Our target was the protease production regulatory protein HPr, a MarR family transcriptional regulator from Bacillales.

Target sequence: MADQFYTMKEAMLYSQRIAQLSKALWKAVEKDWQTWIKPFDLNINEHHILWISYHLQGATISDIAKFGVMHVSTAFNFSKKLEERGLLSFSKRDTDKRNTYVDVTKKGKVLLEGMYENYHDTPHAVLEGSLPIKELYGKFPDFMDVTAVIRNIYGDDFMDIFERSLKNIEDTFNFHEE

Starting minibinder: MSEEEIVEALEEFIDYLHKKFGEDEVDDAMYAADNDGFDDDDDLDDEFDDELIEAIQELFDFADSL

Every structure and every change in binding described here was predicted by computation, and none was measured.

## Variant 1: E4N+F60L

We began with a pair of edits, E4N+F60L. The binder's E4, in helix 1, formed a salt bridge with target K92, while F60, in helix 3, lay against target H71 and S73. In the prediction, the pair appeared to impair binding.

N4 traded the salt bridge for hydrogen bonds to target K97 and T100, and L60 reached only H71. Either edit could have been responsible, and we kept the starting design.

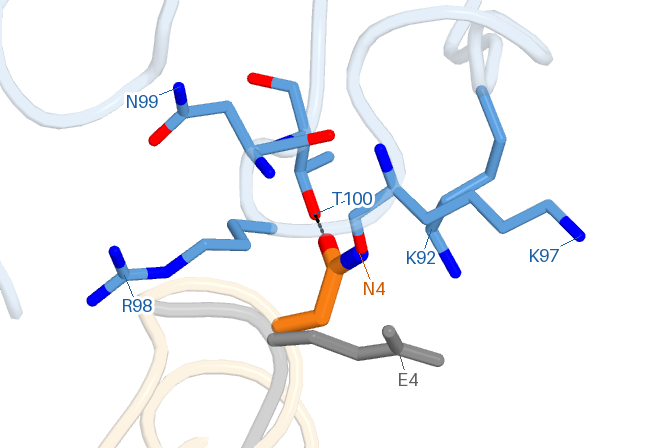
E4N, with the old side chain in gray, the new one in orange, and target K92 and K97 through T100 in blue. These views use one predicted model apiece and draw its polar contacts as dashes; a bond that most other predictions lack is treated as absent in the text.

## Variant 2: M30T

In helix 2, the binder's M30 rested on target T74 and N77. The modelling said that if M30T were made, binding would probably be compromised.

Threonine held on to T74 but lost N77. It is shorter and more polar than methionine, so it likely covered this patch less well.

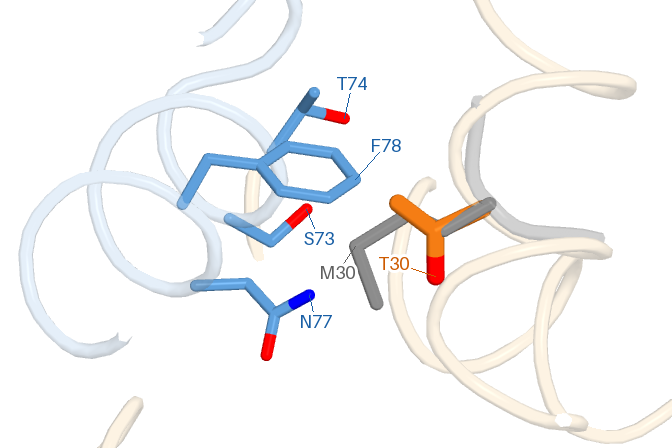
M30T beside target S73, T74, N77 and F78.

## Variant 3: Y31L

One position along, the binder's Y31 hydrogen-bonded to target Q34 and leaned on N43 and N45. With Y31L applied, predicted binding was reduced.

Leucine still touched both asparagines, but it had no hydroxyl to offer Q34. Perhaps this site needed the reach and broad ring of tyrosine.

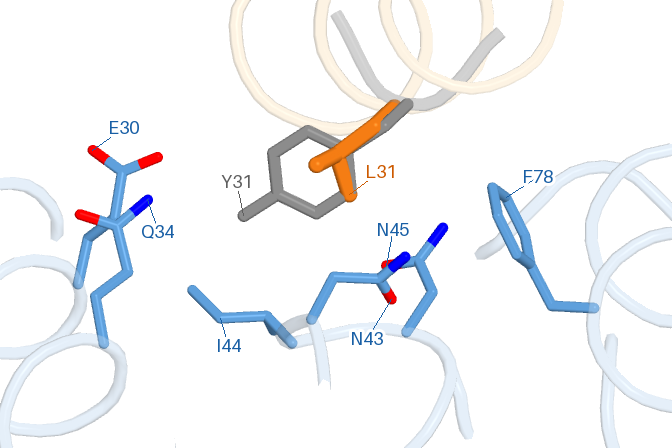
Y31L among target Q34, N43, N45 and F78.

## Variant 4: D27P+A63L

Next came D27P+A63L. The binder's D27, in helix 2, had a hydrogen bond to target N77, contact with F78 and a salt bridge to K81. Its A63, in helix 3, just grazed target V72 and S73. When assessed, this variant was predicted to bind far less well than the best design so far.

The binder could not be placed reliably, so we had no new contacts to read. Proline removes the charge and tends to break a helix, and leucine might have crowded the target, but we could not separate those possibilities.

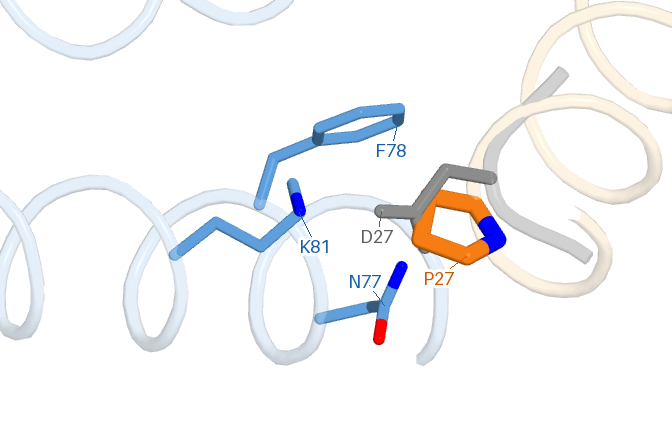
D27P with target N77, F78 and K81.

## Variant 5: E4T+H18K

E4T+H18K changed both ends of helix 1, where the binder's E4 paired with target K92 and its H18 hydrogen-bonded to target N77. The computed outcome was a more stable complex, and this became the best design so far.

T4 gave up K92, kept the backbone pairing with target R98, and added hydrogen bonds to K97, R98 and T100. A short hydroxyl side chain plausibly suited that loop. K18 still bonded to N77, and the binder's E23 no longer sat near the like charge of target E84. Neither edit was tried alone, so the credit belonged to the pair, and we carried both forward.

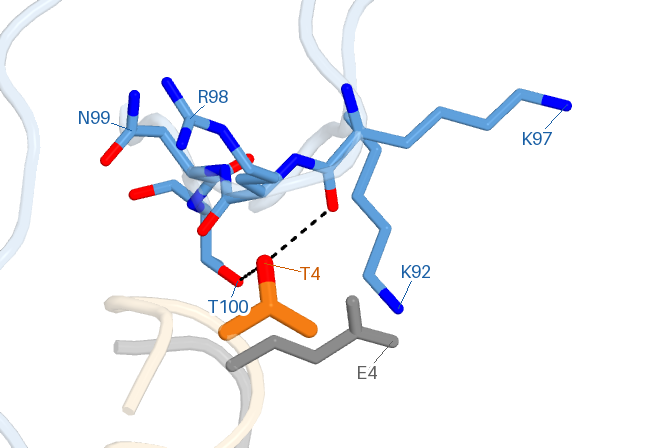
E4T beside target K92 and K97 through T100.

## Variant 6: D34N+A63V

The binder's D34, in helix 2, nestled against target M70, H71 and T74, hydrogen-bonding to T74 and the H71 backbone. Its A63 hardly met the target. D34N+A63V appeared to weaken predicted binding.

N34 kept the backbone bond but lost the T74 bond and the packing against H71, while V63 gained contact with target H71 and V72. The carboxylate may have been the better hydrogen-bond acceptor, although extra bulk at position 63 could also have hurt.

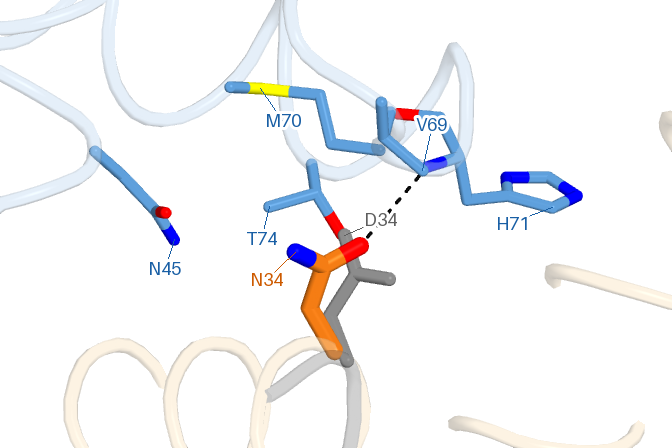
D34N with target M70, H71 and T74.

## Variant 7: D64T

Near the end of helix 3, the binder's D64 now only brushed target H71. Were D64T made, the prediction ran, binding would probably suffer.

Threonine found no lasting contact. Aspartate had hydrogen-bonded to that histidine in the starting design, so even a loose polar partnership may have been useful.

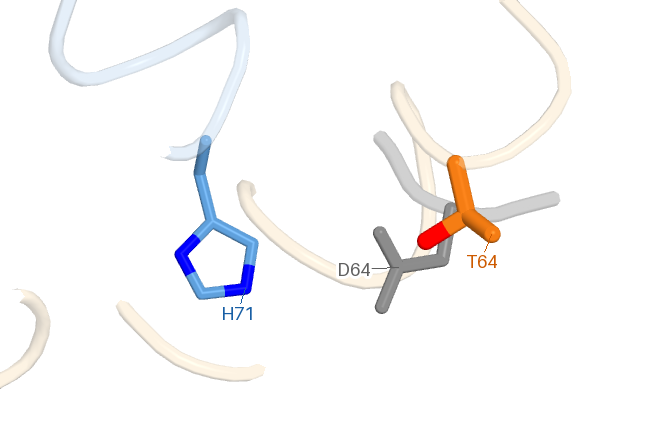
D64T next to target H71.

## Variant 8: E3I

At the start of helix 1, the binder's E3 hydrogen-bonded to the backbone of target I61, S62 and T100, touched N99, and paired its own backbone with that of R98. With E3I applied, binding was expected to fall sharply.

Isoleucine merely rested on R98, and the neighboring binder residue T4 lost its bonds to R98 too. A carboxylate can accept hydrogen bonds from backbone amides and a hydrocarbon cannot, which probably explained the loss.

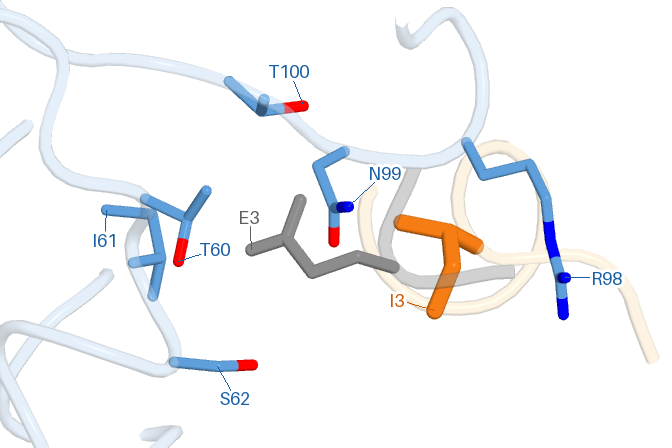
E3I between target T60 through S62 and R98 through T100.

## Variant 9: E3G

E3G removed that same backbone-gripping side chain altogether. On assessment, the variant's predicted binding fell far short of the best design so far.

Glycine retained only the backbone pairing with target R98, and the binder's T4 let go of target T100. So isoleucine's shape was unlikely to have been the whole problem: the glutamate itself seemed to matter.

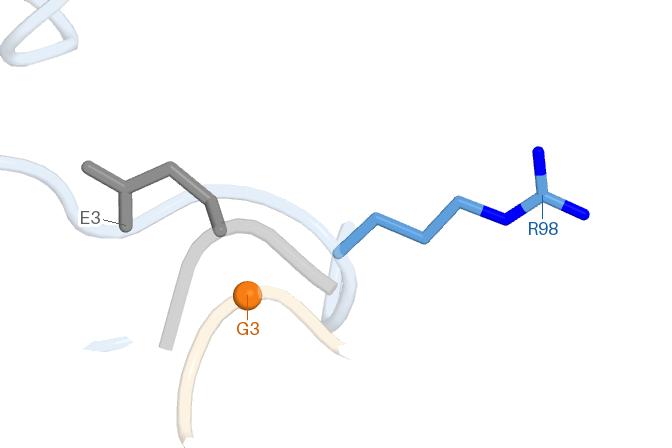
E3G near target R98, with the old binder laid onto the new pose.

## Variant 10: K18P

K18P replaced the binder's lysine late in helix 1, which hydrogen-bonded to target N77. The predicted outcome was a greatly destabilized complex.

Proline made no consistent contact. Farther away, binder L10 lost target V72, and binder Y31 lost target N43. Proline lacks the amide hydrogen that a helix relies on, so a distortion may have spread beyond the missing bond.

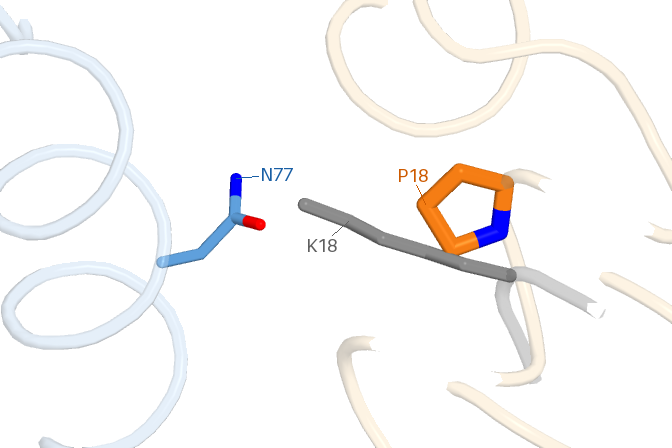
K18P beside target N77.

## Variant 11: E8P

Earlier in that helix, the binder's E8 formed a salt bridge with target K92. E8P appeared, in the model, to impair binding.

The bridge disappeared, along with binder T4's bonds to target T100 and binder V7's contact with target I61. Both the lost charge and a strained helix could have contributed.

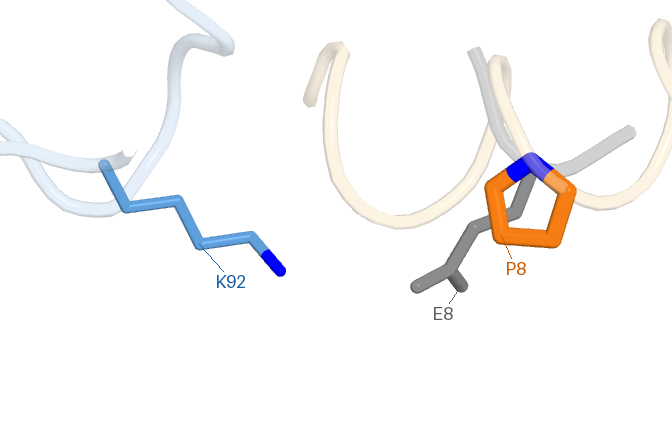
E8P beside target K92.

## Variant 12: S2D

In the loop before helix 1, the binder's S2 lay against target R98. If S2D were made, predicted binding would probably be about the same.

Aspartate touched R98 as serine had, with no salt bridge, so its charge apparently added little. Binder E3 gained a bond to target S62, and binder T4 lost its bond to the T100 backbone. Those shifts also accompanied several losing edits, but seemed harmless here. We kept serine.

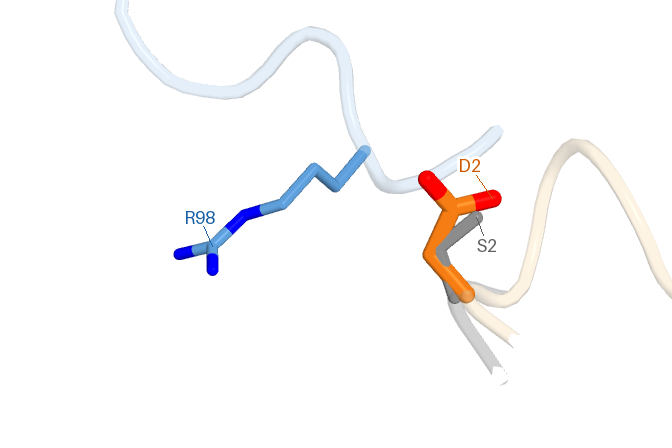
S2D next to target R98.

## Variant 13: E3Y+I14V

E3Y+I14V changed the glutamate that held the target's backbone, together with a helix 1 isoleucine that sat on target F76 and N77. With both applied, modelled binding was greatly reduced.

No trustworthy arrangement of the complex emerged. Given the other edits at position 3, losing glutamate was the likelier cause, though the smaller valine was never tested alone.

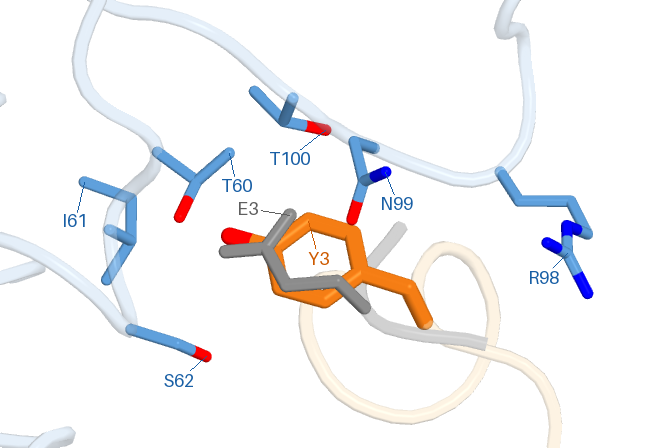
E3Y near target T60 through S62 and R98 through T100, with the variant laid onto the earlier design's pose.

## Variant 14: F60L

F60L now came up by itself, removing the binder's ring from target H71 and S73. Once assessed, the variant was predicted to underperform the best design so far.

Leucine again reached only H71, suggesting that the broader aromatic face was needed to span both residues. This edit might therefore have accounted for the first variant's result, leaving the effect of E4N unresolved.

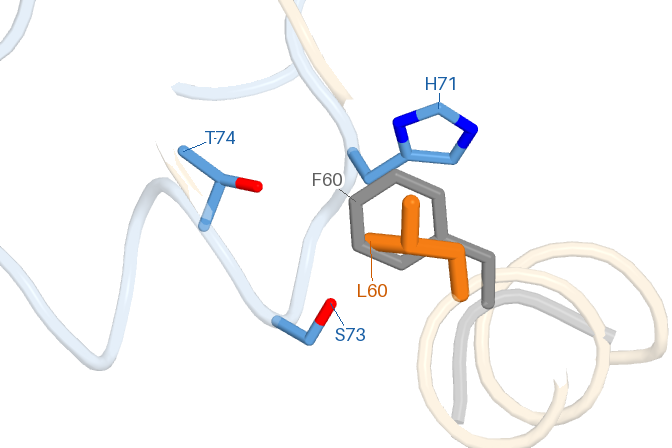
F60L with target H71, S73 and T74.

## Variant 15: E3A

E3A put a small, helix-friendly residue where the binder's glutamate bonded to target I61, S62 and T100. The computed outcome was a much less stable complex.

Alanine only touched target R98, and the binder's T4 lost its bonds to that residue. Suiting the helix evidently could not make up for the missing carboxylate.

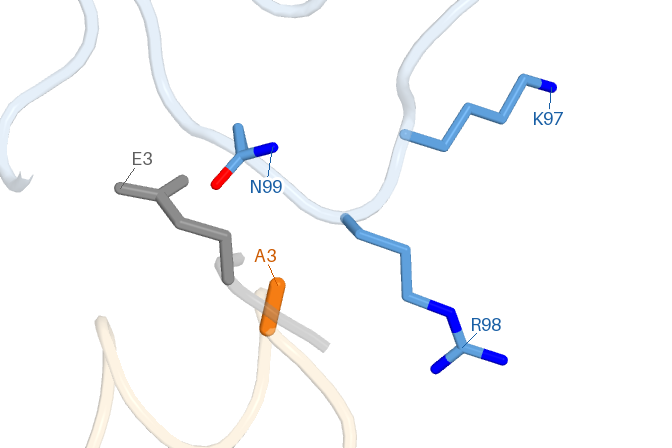
E3A near target K97, R98 and N99, with the old binder laid onto the new pose.

## Variant 16: Y31T

In the best design so far, the binder's Y31 spread across target N43, I44, N45 and F78. Y31T appeared to impair computed binding.

Threonine made a hydrogen bond to N45 but surrendered all that packing. Taken with the leucine result, this suggested that the site preferred a large ring to a smaller side chain, whether polar or greasy.

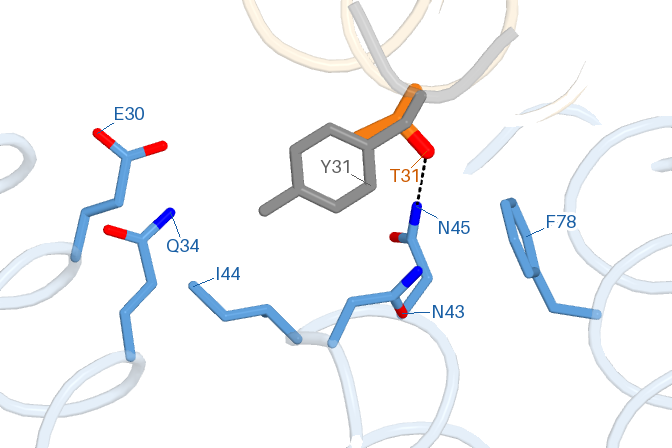
Y31T among target N43, I44, N45 and F78.

## Variant 17: M30I

M30I brought us back to the helix 2 methionine lying over target T74 and N77. If this edit were made, the model indicated, binding would probably improve. We carried it forward in the new best design so far.

Isoleucine kept both contacts, and the binder's L10 gained contact with target F76. That small difference did not fully explain the gain. Isoleucine may have filled the space with less flexibility than methionine, while threonine, though also branched, lacked the nonpolar bulk.

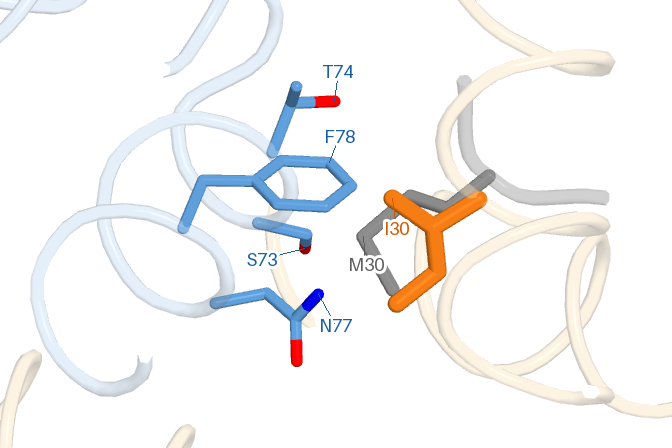
M30I beside target S73, T74, N77 and F78.

## Variant 18: V7L+E11L

Along helix 1, the binder's V7 touched target I61 and F76, and its E11 lay on F76 while forming a salt bridge with target K80. With V7L+E11L applied, binding was predicted to be reduced.

Both leucines met F76, and L7 kept I61 and added target T100. But the salt bridge was gone, and the binder's E3 lost its hold on target T60 and the I61 backbone. The missing charge, crowding near E3, or both could have been to blame.

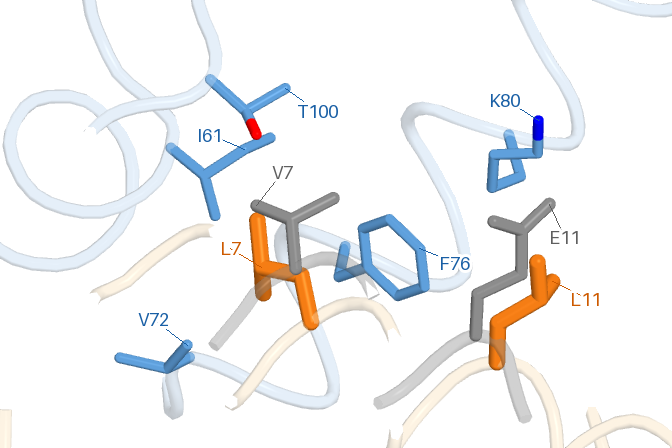
V7L+E11L with target I61, V72, F76, K80 and T100.

## The overall best design

The best design overall carried E4T+H18K+M30I. It was predicted to bind far better than the start, with a confidently modelled interface.

Final sequence: MSETEIVEALEEFIDYLKKKFGEDEVDDAIYAADNDGFDDDDDLDDEFDDELIEAIQELFDFADSL

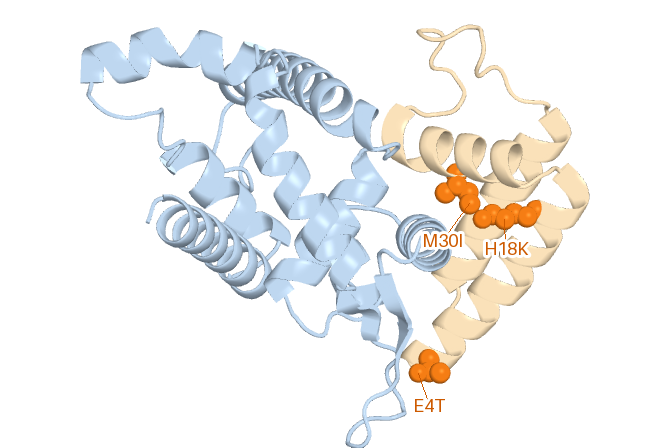
The whole final complex, with the target in pale blue, the binder in pale orange, and the side chains changed by E4T+H18K+M30I as orange spheres.

So what did this target want from a binder? Most clearly, the predictions favored glutamate at binder position 3, hydrogen-bonded to the target's backbone around I61 and T100. They also favored, as a pair, threonine at 4 against the target's R98 to T100 loop and lysine at 18 reaching target N77.

For packing, they preferred a nonpolar isoleucine at binder position 30 over target T74 and N77, tyrosine at 31 against target N43, N45 and F78, and phenylalanine at 60 across target H71 and S73. The binder's acidic E8 and D64 seemed worth keeping. So did D27 and E11, facing target K81 and K80, D34 at target H71 and T74, and the nonpolar V7 and I14 on target F76, although these were changed only in paired edits.

The predictions argued against putting proline in the binder's helices, shrinking its aromatic contacts and, less certainly, enlarging A63. Above all, they argued against replacing E3: every variant without that glutamate was predicted to bind far worse.